Design review of a nanobody against a PqqD family protein

The target was a PqqD family protein from the Bacteroidota/Chlorobiota group.

Target sequence: MPIEKSYQRISNSVSGLLDDELVMMDIEKGKYFSLNIVATHIWEYIKEPRTFPEICDYLLSEYDVDEATCKKEVSELITELEKLGLVLRK

Starting nanobody, numbered sequentially rather than by an antibody scheme: DVQLQASGGGSVQAGGSLRLSCVASQNNSSFFAMGWYRQVPGSQRERVALIKGRRTEYAGSVEGRFTISRDNAKNSIYLQMNNLKPEDSAVYYCRAYSIRSYWGQGTQVTVSS

Predicted starting complex, target first:
Amino acid sequence: MPIEKSYQRISNSVSGLLDDELVMMDIEKGKYFSLNIVATHIWEYIKEPRTFPEICDYLLSEYDVDEATCKKEVSELITELEKLGLVLRK
Amino acid sequence: DVQLQASGGGSVQAGGSLRLSCVASQNNSSFFAMGWYRQVPGSQRERVALIKGRRTEYAGSVEGRFTISRDNAKNSIYLQMNNLKPEDSAVYYCRAYSIRSYWGQGTQVTVSS
């Protein structure tokens, strides 16, 4: 059983897809945020609350990436999105 | 820390073929996907081909003429370009996808009539 709580993206008022990559706009700062195809898949998967193991298992089923890399990359993305206030830990 | 080195560009007559190579400094299994882009001066980069696992995707303008492949033993992907046309002239870039993207240096492809 996972020890950590779930992660869920915030609702936002932005965005569009460009070549399956999410482009988000922070209108107040006039900045674009972009997520490549992998990060976009994670972003869409955490529309509902998901645990860290669930996110990793999802990606391992979709891609031919090794498990150690997948865990590292997901952790780094979630940390970065939390820092930006885009993902909530529940 | 991730390095991608693209090669194989050059000049070729219309109807000819070229094979591009991209070598990664890490195993291909360290990436979720890899792909090829091209750019003509003054335009945005265009995704030409993408390989993720056993699946491939192509831009409509190159489908049937270009083939992306990978060789995991050599940490490489390739782009076989057949029946080249002058409009295929561009700088070609390889890309590797983690949650972040890594780009190789470009390799010039020039197709003359």

All structures and binding outcomes here were computed, and none was checked by experiment.

The first variant combined F31->T, Y97->W and S98->R, which were predicted to worsen binding greatly. In the binder's CDR3, Y97 had rested on target N36 and I37, and S98 had made a backbone hydrogen bond to N36 and touched target E73. F31, in CDR1, had only grazed the target. No reliable pose emerged. The larger CDR3 side chains may have crowded the interface, but no single replacement could be blamed.

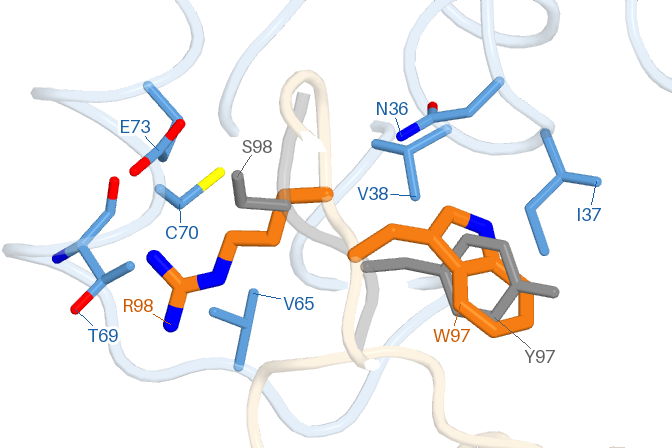
S98->R and Y97->W are laid onto the earlier pose near target N36, I37 and E73, with old side chains gray, new ones orange and target residues blue. Throughout, dashed lines are the polar contacts of just the one model drawn; the text follows the consensus of the predictions, so the two can differ.

Once F32->Y was made in the starting design, the modelled grip was far looser. This CDR1 phenylalanine had nestled among target V38, L59, Y63, V65, C70 and E73. Tyrosine kept much of that packing but left C70 and hydrogen-bonded to E73. The new bond probably did not repay the cost of putting a hydroxyl into a largely nonpolar pocket.

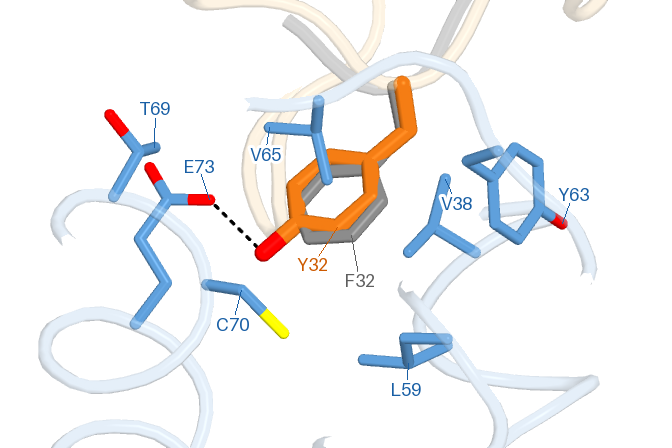
F32->Y is shown among target V38, L59, Y63, V65, C70 and E73.

Next came G53->S, Y97->D and I99->T, which helped predicted binding. Binder S53, in CDR2, reached target Y63. In CDR3, T99 kept the backbone bond to target E73 and the packing on E73 and L77, and added a side-chain hydrogen bond to E73, while giving up target N36 and E76. D97 lost the tyrosine's packing and sat near the like charge of target E21, so the gain more plausibly came from the other replacements. All three were carried forward in the best design so far.

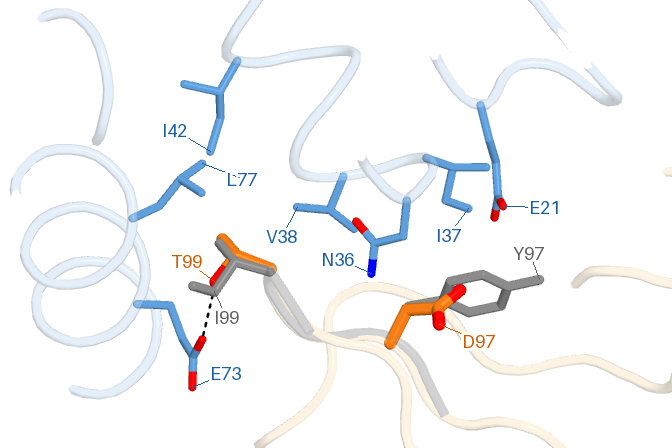
I99->T and Y97->D are shown with target E21, N36, I37, E73 and L77.

The variant with A33->F, L50->I and E57->K was expected to associate less readily than the best design so far. Binder F33 gave CDR1 new contact with target I37 and V38. In CDR2, I50 lost a faint touch on I37, and K57 removed a like charge near target D20 without finding a partner. Binder K52 gained a salt bridge to target E62, while S53 left target Y63. These mostly favorable-looking changes did not explain the decline.

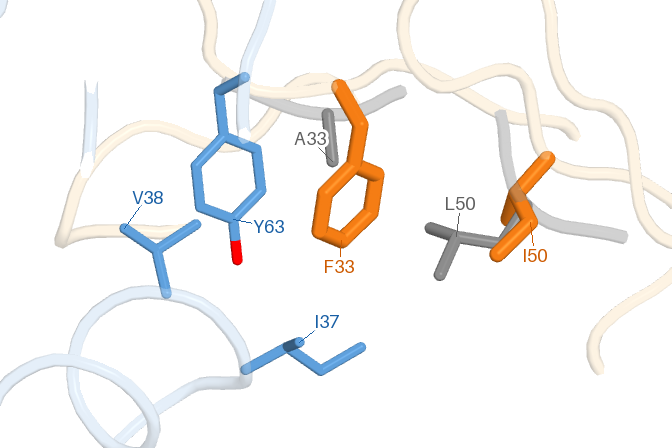
A33->F and L50->I are shown with target I37, V38 and Y63.

S29->N, in CDR1, tended to leave predicted binding alone and was not kept. Both residues bonded to target D66 backbone to backbone, which presumably made the side chain matter little.

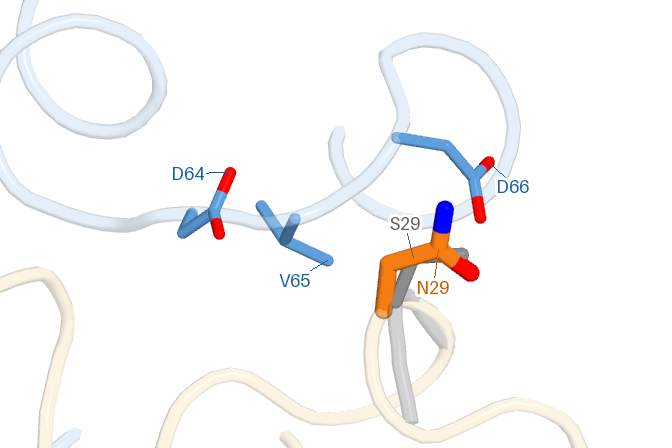
S29->N is shown beside target D64, V65 and D66.

With T99->K in place, the modelled grip was looser. Lysine formed salt bridges with target E73 and E76, but gave up threonine's hydrogen bonds to E73 and its packing on target L77. Binder S98 also lost a hydrogen bond to E73. Exposed salt bridges from a flexible side chain were apparently a poor trade for a close fit.

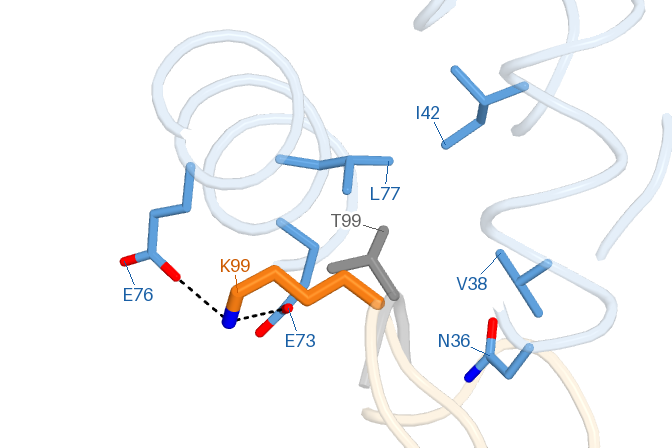
T99->K is shown with target E73, E76 and L77.

The following variant carried L50->W and T99->S, which hurt predicted binding. Binder W50 pressed on target I37, and S99 kept the bonds to target E73 but, lacking threonine's methyl group, lost L77. Binder R54 took over from K52 and S53 against target Y63, and R100 lost its backbone bond to target N36. Either replacement could have been responsible.

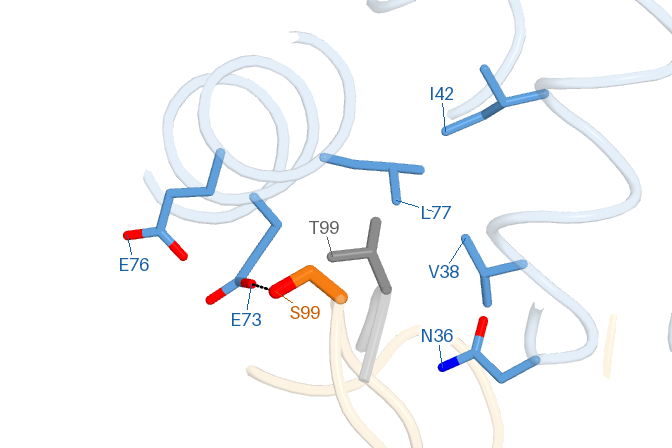
T99->S is shown with target N36, E73 and L77.

With S98->L, the binder was expected to associate more readily. Leucine kept the backbone bond to target N36 and the packing on target E73, and lost serine's hydrogen bond to E73. A larger nonpolar side chain may have covered the glutamate's carbon stem better, although no new contact showed this. The variant became the best design so far.

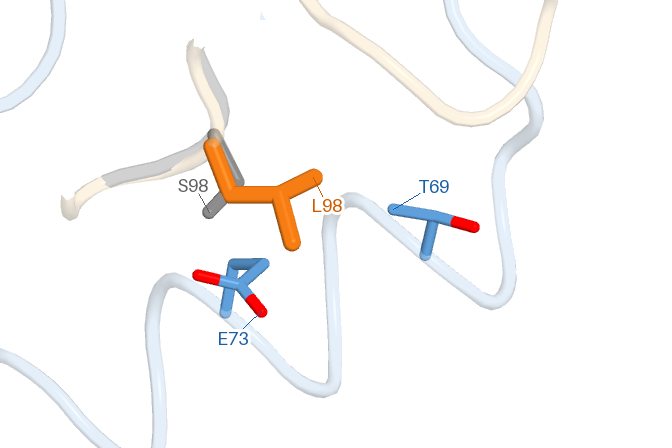
S98->L is shown beside target T69 and E73.

M34->L and K52->R together left predicted binding about the same and were set aside. Binder position 34 had no lasting target contact either way. R52 moved from lysine's place on target Y63 to touch I37 and form a salt bridge with D20. Binder S53 gained a bond to the backbone of target E62, but S29 lost its bond to D66, so gains and losses may have cancelled.

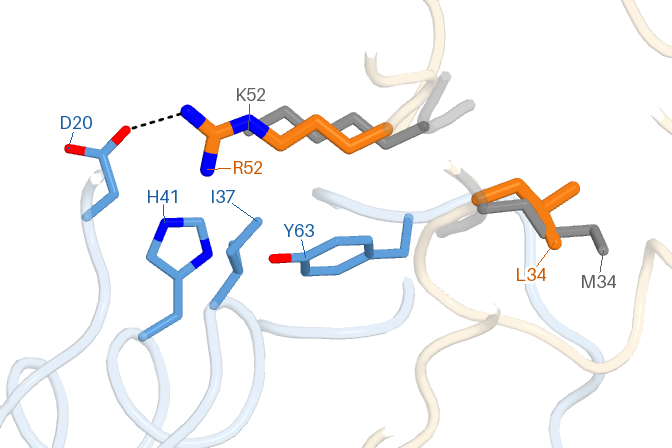
K52->R and M34->L are shown with target D20, I37 and Y63.

Once K52->R was paired with D97->Y, the modelled grip was about as tight as that of the best design so far, which stayed in place. Here binder R52 remained on target Y63, hydrogen-bonded to it and to H41, and formed a salt bridge with E62. Y97 regained target N36 and I37. The richer contacts brought no advantage, and arginine's changing partners suggested that it had no strongly preferred site.

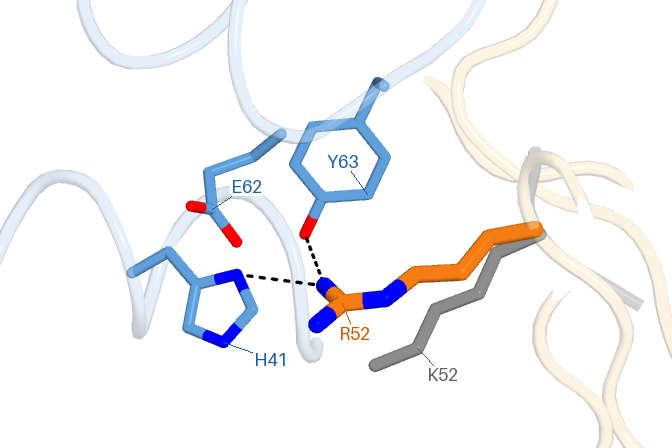
K52->R is shown with target H41, E62 and Y63.

Then came S30->E, S53->R and T99->S, which badly hurt predicted binding. Binder E30, like the serine before it, only brushed target D66 and T69, but it brought negative charge toward D66, and neighboring S29 lost its backbone bond there. R53 leaned on target D64, while S99 kept its bonds to target E73 but no longer packed against it. Repulsion in CDR1 was one plausible cause, though it was not isolated.

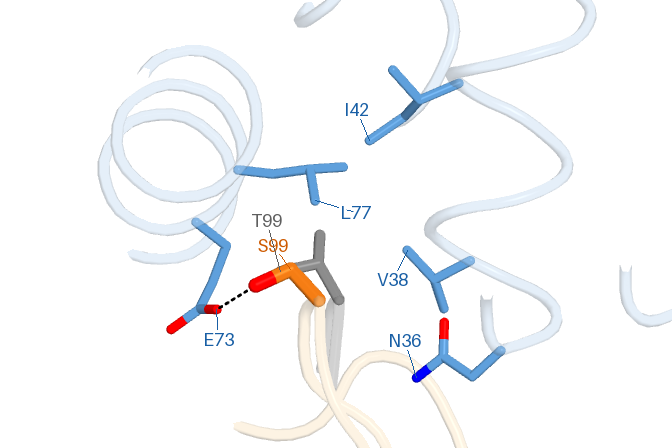
T99->S is shown with target V38, I42, E73 and L77.

The variant with S29->N and F32->K was expected to associate far less readily, and it had no dependable pose. Because S29->N had been neutral earlier, the lysine was the likely cause. It replaced the ring that had filled the pocket around target V38, L59, Y63 and V65 with a charge that would be costly to bury.

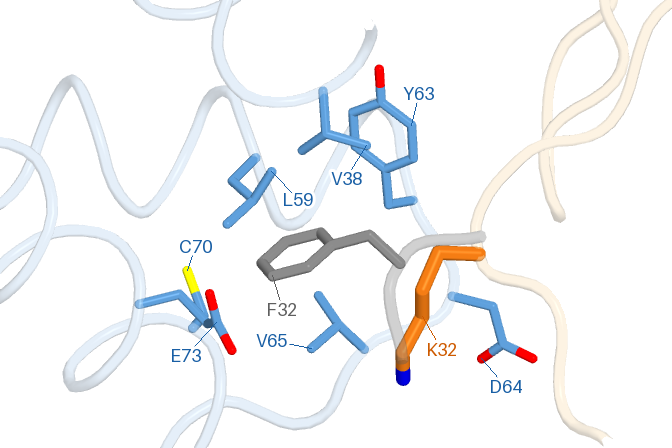
F32->K is shown with target V38, L59, Y63 and V65.

F31->I and A33->I, both in CDR1, improved predicted binding. Binder I31 remained marginal, just reaching target V65, whereas I33 settled on target I37, V38 and Y63, where alanine had made no steady contact. Binder S30 gained target T69, while F32 left C70 and K52 left Y63. Extending the hydrophobic contact beside F32 was the likeliest benefit, though neither replacement was tested alone. The pair was carried into the new best design so far.

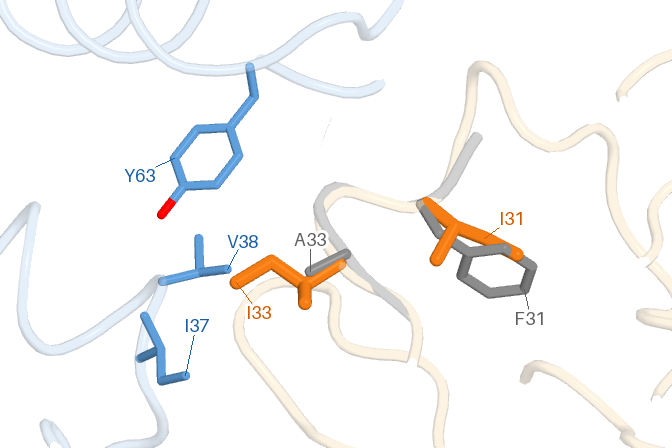
A33->I and F31->I are shown with target I37, V38 and Y63.

After R55->K, in CDR2, the modelled grip was about the same, and the replacement was not kept. Arginine had only skimmed target E62 and lysine made no steady contact, as expected of a peripheral position. Binder K52 returned to target Y63 without evident benefit.

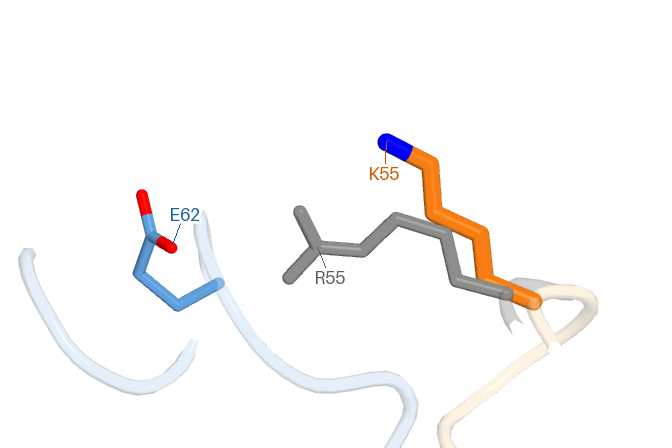
R55->K is shown near target E62.

Another variant combined S30->E, S53->T and D97->W, which greatly hurt predicted binding. Binder S30 had rested on target T69, S53 had bonded to the backbone of target D64, and D97 had lain near target E21. No trustworthy pose remained to show what changed. E30 and W97 had each appeared in an earlier steep decline, making both suspect without settling the cause.

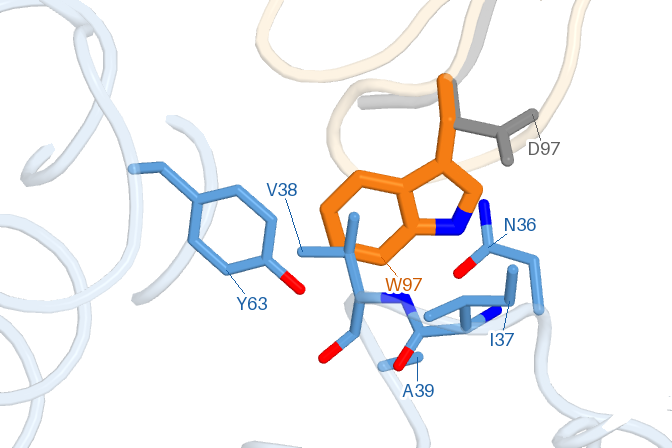
D97->W is laid onto the earlier pose near target N36, I37 and V38.

With L98->P, the binder was expected to associate far less readily, and no convincing pose was found. Leucine had touched target E73 and bonded through its backbone to target N36. Proline restricts the backbone and lacks an amide hydrogen, so it probably disrupted the CDR3 shape that serine and leucine had both allowed.

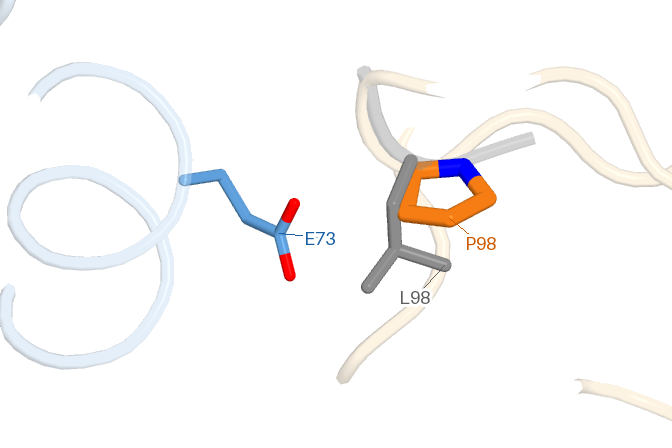
L98->P is shown beside target E73.

F32->R, R95->G and S101->G sharply worsened predicted binding, again leaving the pose unresolved. They removed the binder's pocket-filling ring, the CDR3 salt bridge to target E21 and a side-chain hydrogen bond to target N36. The result agreed with the other replacements of F32, but the glycines could also have contributed by loosening CDR3.

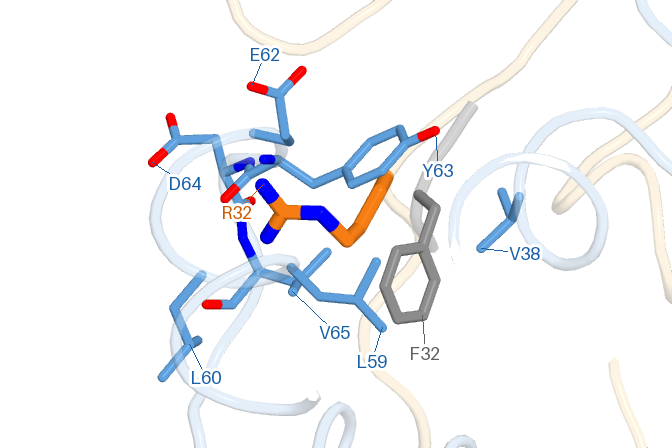
F32->R is laid onto the earlier pose among target V38, L59, Y63 and V65.

Once L50->T, S53->V and R55->K were made in CDR2, the modelled grip was looser. Binder V53 touched target D64 but lacked the hydroxyl to bond to its backbone, while T50 and K55 lost faint contacts with target I37 and E62. Binder K52 gained target E62 and Y63, but framework R47 lost its hold on target D19 and E21. Since R55->K alone had been neutral, position 50 or 53 was more likely responsible.

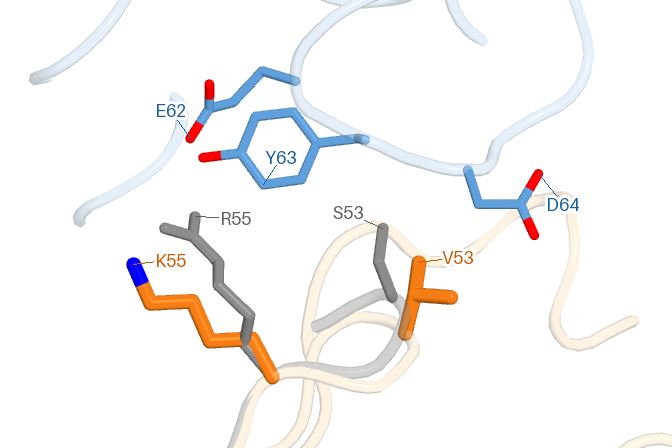
S53->V and R55->K are shown with target E62, Y63 and D64.

The best design overall carried F31->I, A33->I, G53->S, Y97->D, S98->L and I99->T. It was predicted to bind far better than the start, with a confidently modelled interface.

Final sequence: DVQLQASGGGSVQAGGSLRLSCVASQNNSSIFIMGWYRQVPGSQRERVALIKSRRTEYAGSVEGRFTISRDNAKNSIYLQMNNLKPEDSAVYYCRADLTRSYWGQGTQVTVSS

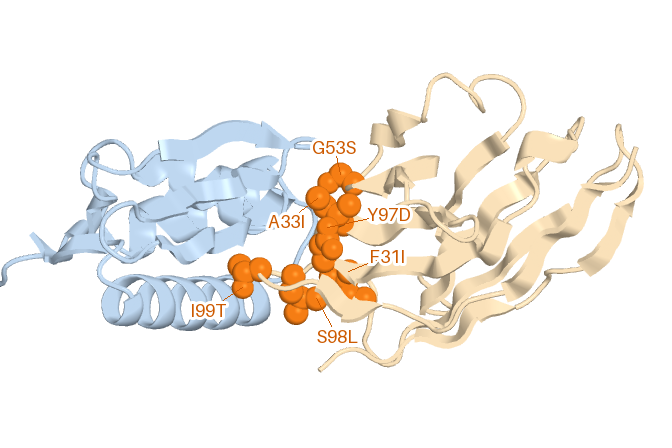
The final complex is shown with the target pale blue, the binder pale orange and side chains that differ from the start as orange spheres.

For this target, the predictions favored a hydrophobic core in CDR1, with binder F32 in the pocket of target V38, L59, Y63 and V65, and I33 beside it on target I37. In CDR3 they favored leucine at 98 and threonine at 99, which offered a hydroxyl to target E73 and nonpolar contact to L77, with binder L98, R100 and S101 bonding to target N36. Around this core, binder R47 and R95 paired with the acidic target D20 and E21, while S29 and S53 bonded to the backbone of target D66 and D64.

The predictions disfavored a hydroxyl or charge at binder position 32, proline at 98 and lysine at 99. Glutamate at 30, tryptophan at 97, serine at 99 and replacements of L50 appeared only in declining variants, though never alone. Conservative changes at 29, 34, 52 and 55 made little predicted difference, and extra salt bridges were no reliable sign of improvement.